The target is a bacterial CoA-binding protein.

Target sequence: MMPDNELTDILRSARTIAIVGLSDDPNRPSYAVARFLQQKGYQILPVNPKLPGPVLGVQPYASLRDIVEHVDIVDVFRRAEFIPEIVEDAIVIQTNTVWMQLSVVHEEAALQARRAGINVIMDRCIAIEHRRLSRYAEMDLVS

Starting binder sequence: QDPSERERMREMLMQFQAMFLRFMDEMEELLRRARRRGGRGARRLRRLLDRLEDMFYDLFMRRLRALRELD

A model of the two together, with the target as the first chain:
């Protein structure tokens, strides 16, 4: 389990977050998390080939590989069966961190990402962790 | 345990997560309004919301972990 100081460093240093499996339904966790992160000042890049148009004011990408700017965190809302493919893409684009959301766990793919030098968080909500860590620091994580 | 019931419970937990995140967003808006009117009430509201979020996280993670252990 990653210690809080490491999680804090990841969140403080990040600027751009790709959200894989972002839904355009405001009642889904992916949308709520994306909105929270955008409100905190992160640049949000939606990744979902099924999105018909912009989400939260941002035009979606069909694939991680289509993103030309550097991605600090790949935040994943996909079922475990899709994680190996997403990790392969994350390695190709050289992201710093793969963050698998609540209920998303894939130990083998996580090992592959870590061997490539990528931080991996599994089974945690990035928005809840951001709020929790901000309280302890008594300051904004993005400054 | 019925596999379809476990999947249904997992879906319910995800929907509950979404509801809770939306609730926290609304409460943070209320907090911003309270700060404009004075600091003391806003700090008390902030502490209450922090405790609620901690309780939610602990209960949610315990339930999710329990579902995983039944696999």
């Amino acid at each position: 389990m990653m210690p809080d100081n490491e999680l804090t460093d990841i969140l403080r240093s990040a600027r751009t977050i790709a959200i894989v499996g972002l839904s355009d339904d405001p009642n889904r966790p992916s949308y709520a998390v994306a909105r929270f992160l955008q409100q905190k000042g992160y640049q949000i890049l939606p990744v979902n080939p099924k999105l018909p148009g912009p989400v939260l004011g941002v035009q979606p990408y069909a694939s991680l590989r289509d993103i030309v700017e550097h991605v600090d965190i790949v935040d994943v809302f996909r079922r475990a069966e899709f994680i190996p493919e997403i990790v392969e893409d994350a390695i190709v684009i050289q992201t710093n961190t793969v963050w698998m959301q609540l209920s998303v766990v894939h130990e083998e793919a996580a090992l592959q990402a870590r061997r490539a030098g990528i931080n991996v968080i599994m089974d945690r909500c990035i928005a809840i962790e951001h709020r929790r860590l901000s309280r302890y620091a008594e300051m904004d994580l993005v400054s | 345990q019925d596999p379809s019931e476990r999947e249904r419970m997992r879906e319910m937990l995800m929907q509950f997560q979404a509801m809770f995140l939306r609730f926290m967003d609304e409460m943070e808006e209320l907090l911003r309004r309270a700060r404009r009117r004075g600091g003391r009430g806003a700090r008390r509201l902030r502490r209450l919301l922090d405790r609620l979020e901690d309780m939610f996280y602990d209960l949610f993670m315990r339930r999710l972990r329990a579902l995983r252990e039944l696999d």

All structures and binding outcomes here are computed by a model rather than measured.

The first trial is E11K, in the binder's first helix, where E11 forms a salt bridge with the target's R28. With this edit, predicted binding holds steady. The lysine finds no lasting partner, which suggests the bridge is dispensable. The starting binder remains the best design so far.

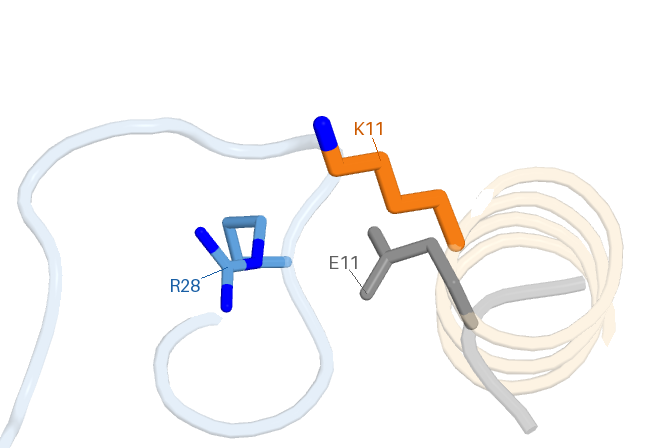
E11K beside the target's R28, with the old side chain in gray, the new one in orange and target residues in blue. Each close-up shows one of several predicted models, with close polar atoms joined by dashes; some don't hold up in repeat predictions, and the text doesn't count them.

A18M/F60P edits both helices. A18, in the first, rests against the target's R28 and P29, and F60, in the second, against L102. This binder is expected to stick about as well as the best design so far. The pose shifts, with M18 meeting the target's P29 and A32 and the proline losing touch. Gains and losses may cancel, and neither edit is kept.

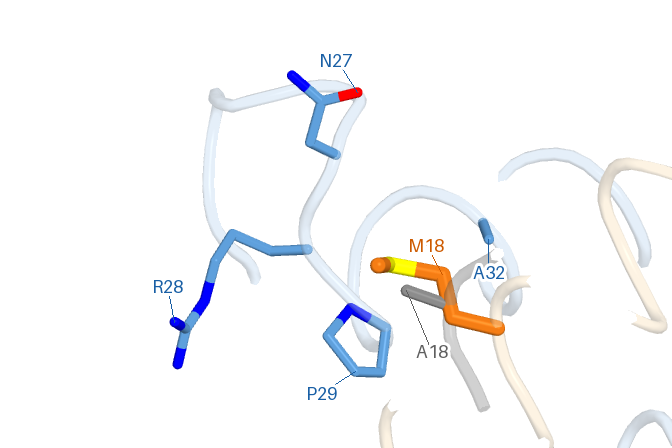
A18M with the target's N27, R28, P29 and A32.

M14K replaces a first-helix methionine lying against the target's P29. In the model, the binder plausibly binds just the same. K14 hydrogen-bonds to the target's S103, while the binder gains packing around I128 and loses contacts with N27 and R28. It looks like an even trade and is not carried forward.

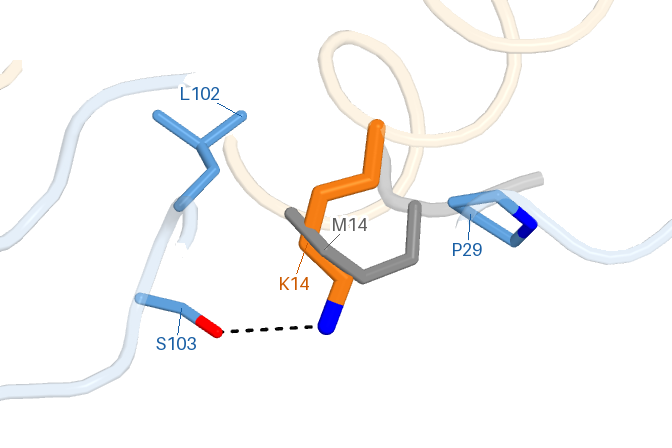
M14K with the target's P29, L102 and S103.

E53G/Y57Q/R68E alters the second helix. E53 pairs with the target's R131 and R135, Y57 leans on I128, and R68 pairs with D123. Predicted binding stays level. The salt bridges disappear, but Q57 nestles among the target's L102, R124 and I128 and hydrogen-bonds to E129 and the C125 backbone, perhaps compensating. The starting binder stays.

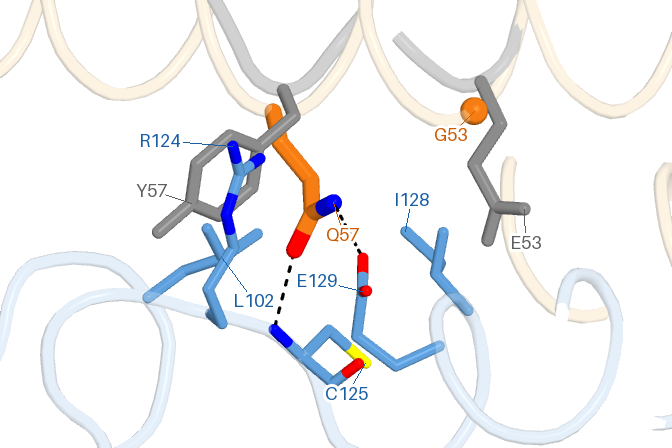
Y57Q and E53G with the target's L102, R124, C125, I128 and E129, the old binder overlaid on the new pose.

E53Y swaps the same glutamate, partner of the target's R131 and R135, for an aromatic residue. This binder is predicted to stick far better than the best design so far. The pose shifts, and Y53 lies against the target's R131 and R132 while hydrogen-bonding to the I128 backbone. A ring can pack along arginine side chains as its hydroxyl reaches the main chain, which probably offers more than exposed salt bridges do. E53Y is carried forward.

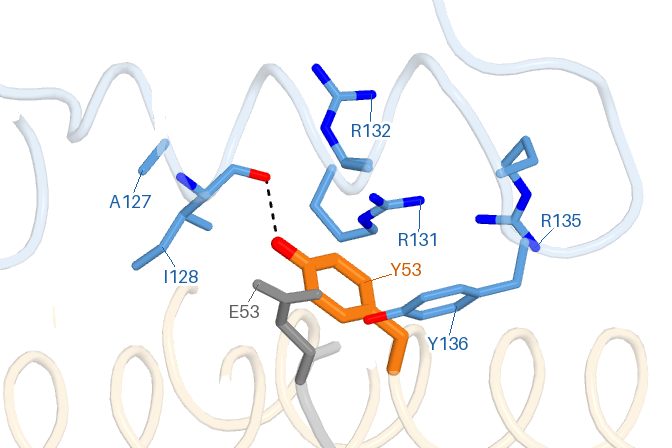
E53Y with the target's I128, R131, R132 and R135.

F60L/L64Q changes two second-helix residues that touch the target's L102, with F60 now also reaching I128. The modelled binder plausibly binds much better. L60 keeps the same hydrophobic partners, while Q64 stays against L102 and adds hydrogen bonds to the target's D123, including its backbone. An amide seems well suited to this border between greasy and charged surface, though the two edits cannot be credited separately. Both join E53Y in the best design so far.

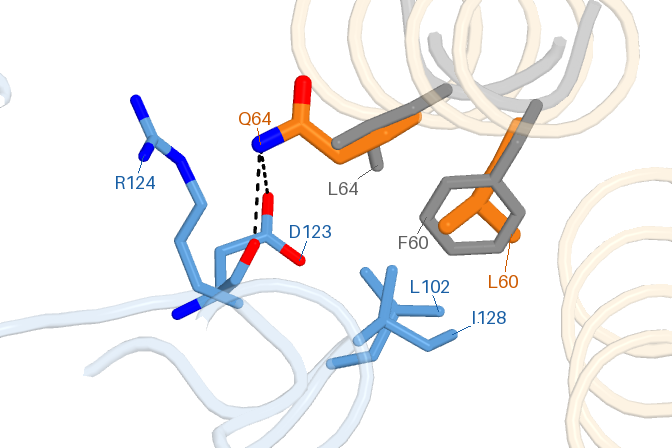
L64Q and F60L with the target's L102, D123, R124 and I128.

Next comes D50W/Y57K/R68F, along the second helix. D50 pairs with the target's R135, Y57 touches I128 and hydrogen-bonds to E129 and R132, and R68 bridges to E107 and D123. Predicted binding weakens sharply. W50 merely rests on R135, K57 retains only I128, and F68 has no stable partner. Losing so many polar links together is the likely cause, and the edits are dropped.

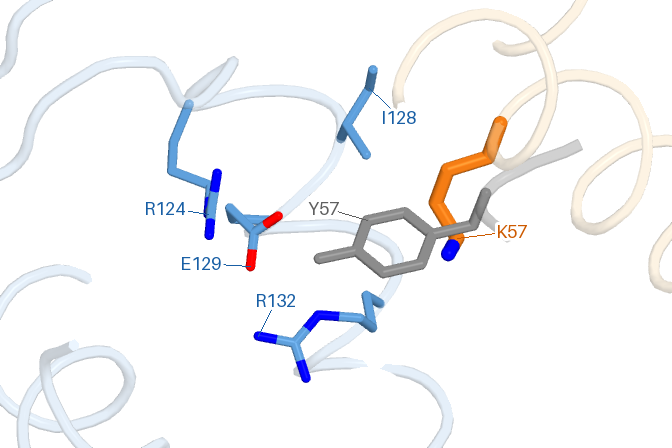
Y57K with the target's R124, I128, E129 and R132.

F20W/E28D acts on the first helix, where F20 sits on the target's I128 and E28 pairs with R131. This binder is expected to stick far worse than the best design so far. Both new residues keep those partners, but the nearby binder residues M24 and M27 lose packing. A bulkier ring or a shorter acid may unsettle the helix, though the contacts do not fully explain so large a drop. The pair is discarded.

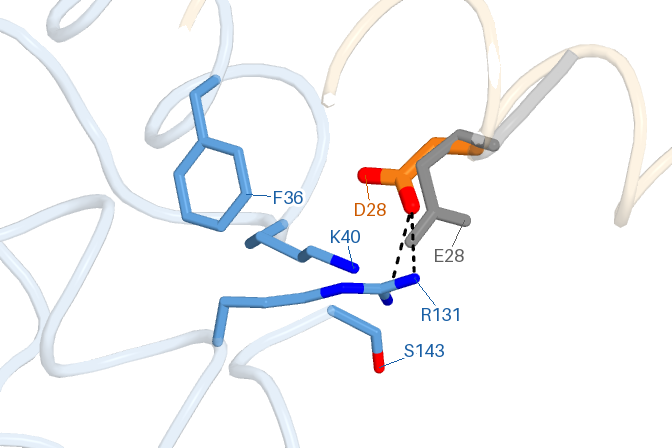
E28D with the target's F36, K40 and R131.

In L13I/D50E/Y53E, the first-helix L13 starts out against the target's L102, D50 is paired with R135, and Y53 lies by I128, R131 and R132. By prediction, the binder plausibly binds much worse. I13 loses contact, E50 forms no salt bridge, and E53 returns to pairing with R131 and R135. Undoing the tyrosine is a likely contributor, given its earlier effect. None of these edits stays.

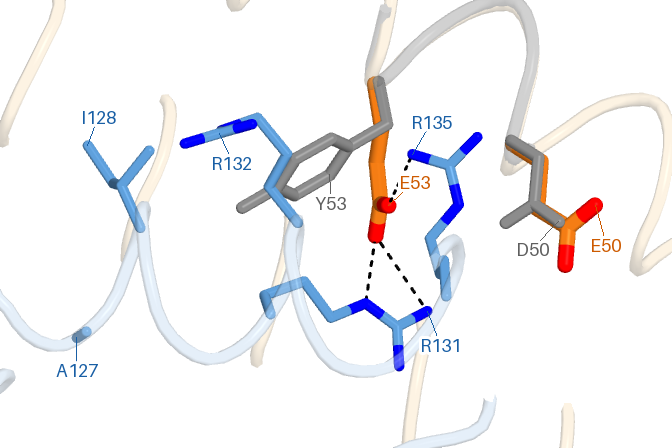
Y53E and D50E with the target's I128, R131, R132 and R135.

M24A trims a first-helix methionine that touches the target's F36, A127, I128 and R131. Computed binding holds steady. Alanine reaches only R131, but the binder's L21 now meets I128 and its D25 pairs with R131, so neighbors may make up the difference. The edit is not adopted here.

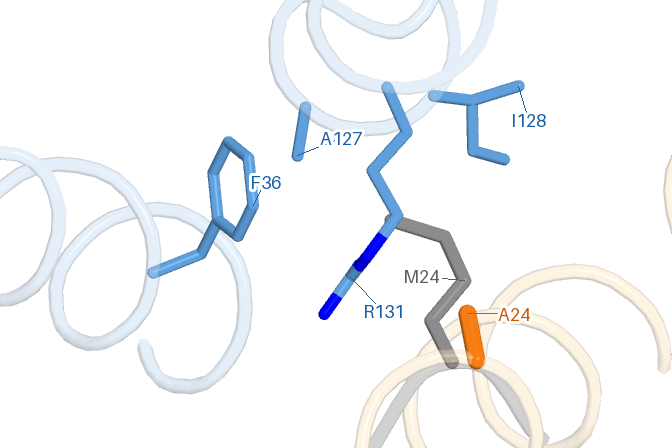
M24A with the target's F36, A127, I128 and R131.

Y53D puts a short acid in place of the tyrosine that packs along the target's R131 and R132 and bonds to the I128 backbone. This binder is predicted to stick far worse than the best design so far. D53 forms salt bridges with R131 and R135, but the backbone bond and R132 packing are gone. Since this is a lone edit, it is good evidence that matching charges cannot replace what the tyrosine offers. Y53 stays.

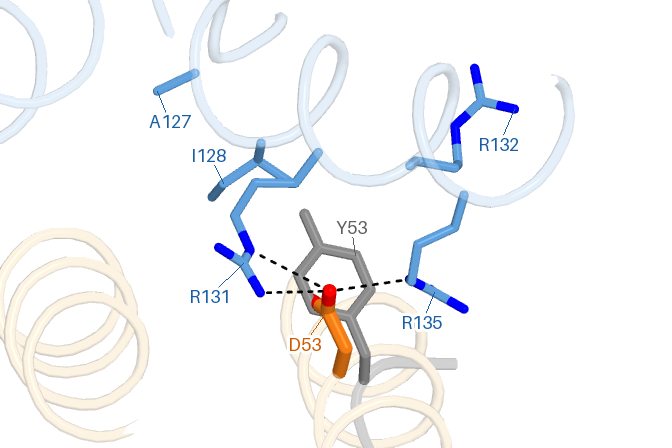
Y53D with the target's I128, R131, R132 and R135.

L13V/R68K shortens a residue in each helix. L13 touches the target's L102, while R68 lies on V105 and bridges to E107 and D123. In the model, the binder plausibly binds worse. V13 still meets L102, but K68 keeps only D123, and the binder's M61 and Q64 lose some packing. Lysine may not span both acids as arginine does, although the valine could share the blame. Both edits are dropped.

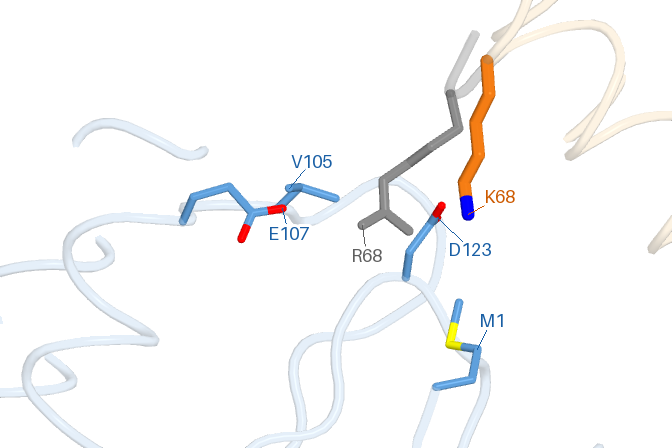
R68K with the target's V105, E107 and D123.

G38S/Y53D/Q64R combines a loop position that has no lasting target contact with Y53, beside the target's R131 and R132, and Q64, bonded to D123. Predicted binding falls steeply. S38 stays clear of the target, D53 again pairs with R131 and R135, and R64 bridges to D123 but approaches the like-charged R124. Y53D alone causes a large drop, so little can be concluded about the other two. The set is discarded.

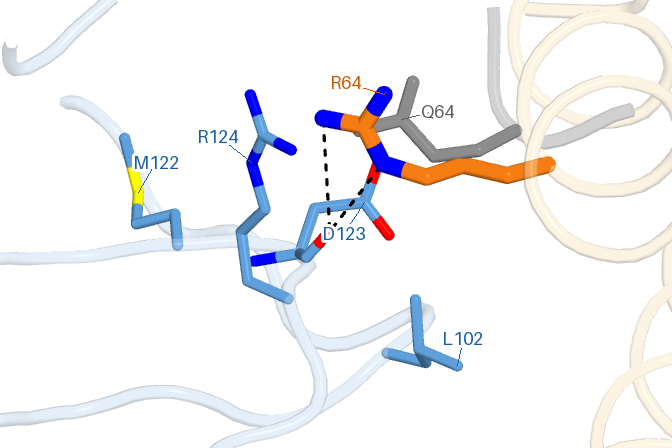
Q64R with the target's L102, M122, D123 and R124.

M14L/A18L/M24A reworks the first helix. M14 now touches the target's L102, A18 has no regular partner, and M24 lies against F36, A127, I128 and R131. This binder is expected to stick better than the best design so far. L14 only grazes the target and A24 keeps R131, while L18 settles on N27 and P29 and the binder's R22 gains hydrogen bonds to P26 and N27. Closer engagement of this target loop may explain the gain, though no trial isolates A18L. All three edits are carried forward.

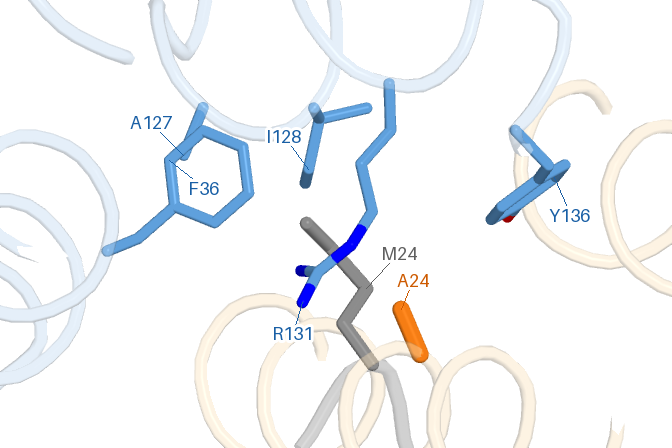
M24A with the target's F36, A127, I128 and R131.

R10K/L60I/L67Y spans both helices. R10 and L67 touch the target's S103, with R10 also near the like-charged R79, and L60 sits on L102 and I128. The modelled binder plausibly binds worse. K10 and Y67 keep S103, but I60 only brushes its partners, and the binder's Y53 loses its backbone bond and R132 packing. Isoleucine, branched close to the main chain, may fit poorly here, though that is not tested alone. The edits are not kept.

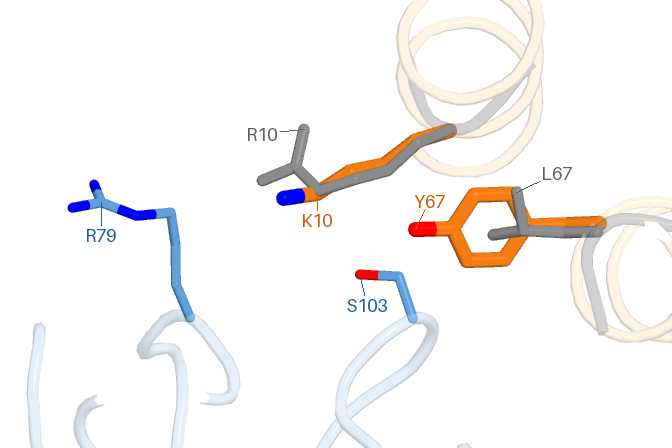
R10K and L67Y with the target's R79 and S103.

R6Q changes an arginine early in the first helix that has no persistent target contact. Predicted binding is about unchanged. Glutamine makes no lasting contact either, and although the binder's E11 regains its bridge to the target's R28, that link again seems to matter little. R6 stays.

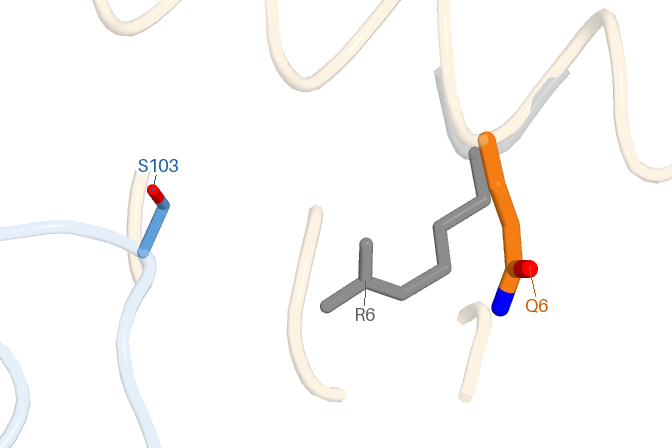
R6Q with the target's S103.

R22K replaces the first-helix arginine that hydrogen-bonds to the target's N27 and P26 backbone. This binder is predicted to stick about as well as the best design so far. Lysine keeps only the N27 bond, suggesting that the backbone link is optional. R22 is retained.

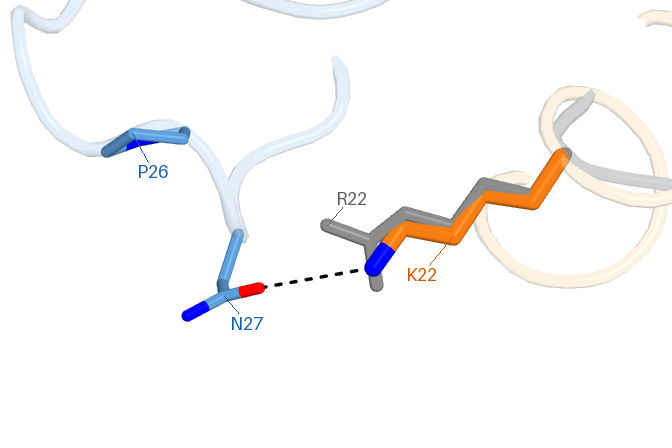
R22K with the target's P26 and N27.

R10K, on its own, changes the first-helix residue that touches the target's S103 and sits near R79. By prediction, the binder plausibly binds the same. K10 keeps S103 and no longer crowds R79, with no evident benefit, so it is not adopted. This points to L60I, L67Y or the combination as the source of the earlier decline.

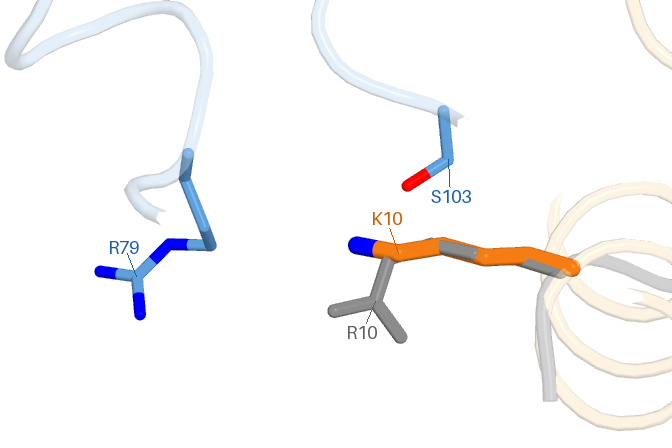
R10K with the target's R79 and S103.

R35Y edits a first-helix position of the binder with no stable target contact. Computed binding holds steady. The tyrosine also finds no partner, probably because the position lies outside the interface, and the edit is left out.

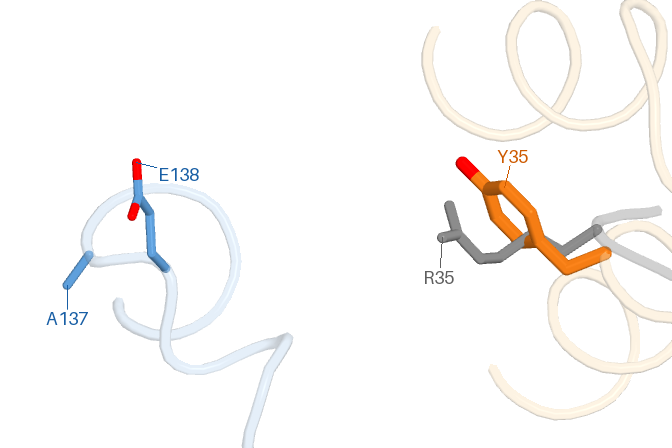
R35Y with the target's A137 and E138.

The best design overall carries M14L/A18L/M24A/E53Y/F60L/L64Q. It is predicted to bind far better than the starting binder, and the model is confident in its interface.

Final binder sequence: QDPSERERMREMLLQFQLMFLRFADEMEELLRRARRRGGRGARRLRRLLDRLYDMFYDLLMRRQRALRELD

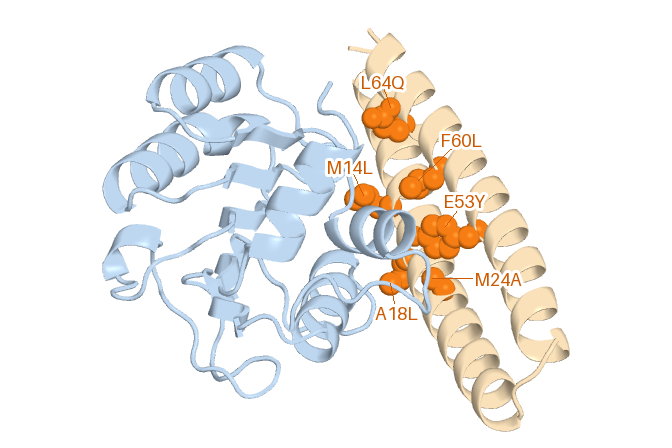
The final complex, with the target in pale blue, the binder in pale orange and side chains that differ from the start as orange spheres.

The predictions favor a binder that covers the target's hydrophobic L102 and I128 and hydrogen-bonds around their edges. The clearest preference is tyrosine at binder position 53, packed along the target's R131 and R132 and bonded to the I128 backbone. Leucine at 60 and glutamine at 64 are favored as a pair, with the leucine on the hydrophobic patch and the amide reaching D123. The best design also keeps Y57 bonded to the target's E129 and R132, and R68 spanning E107 and D123, although an early combination replacing both is tolerated.

On the first helix, the predictions favor leucine at 18 against the target's N27 and P29, in company with L14 and A24. The binder's F20 and L21 cover I128, and its D25 and E28 pair with R131. Positions 6, 10, 11, 22 and 35 each accept the substitution tried alone, with no predicted gain.

The main thing to avoid is an acid at binder position 53, however inviting the target's arginines look. The combinations D50W/Y57K/R68F, F20W/E28D, L13V/R68K and R10K/L60I/L67Y are also disfavored, a reminder that even conservative swaps can weaken predicted binding when shape and reach change.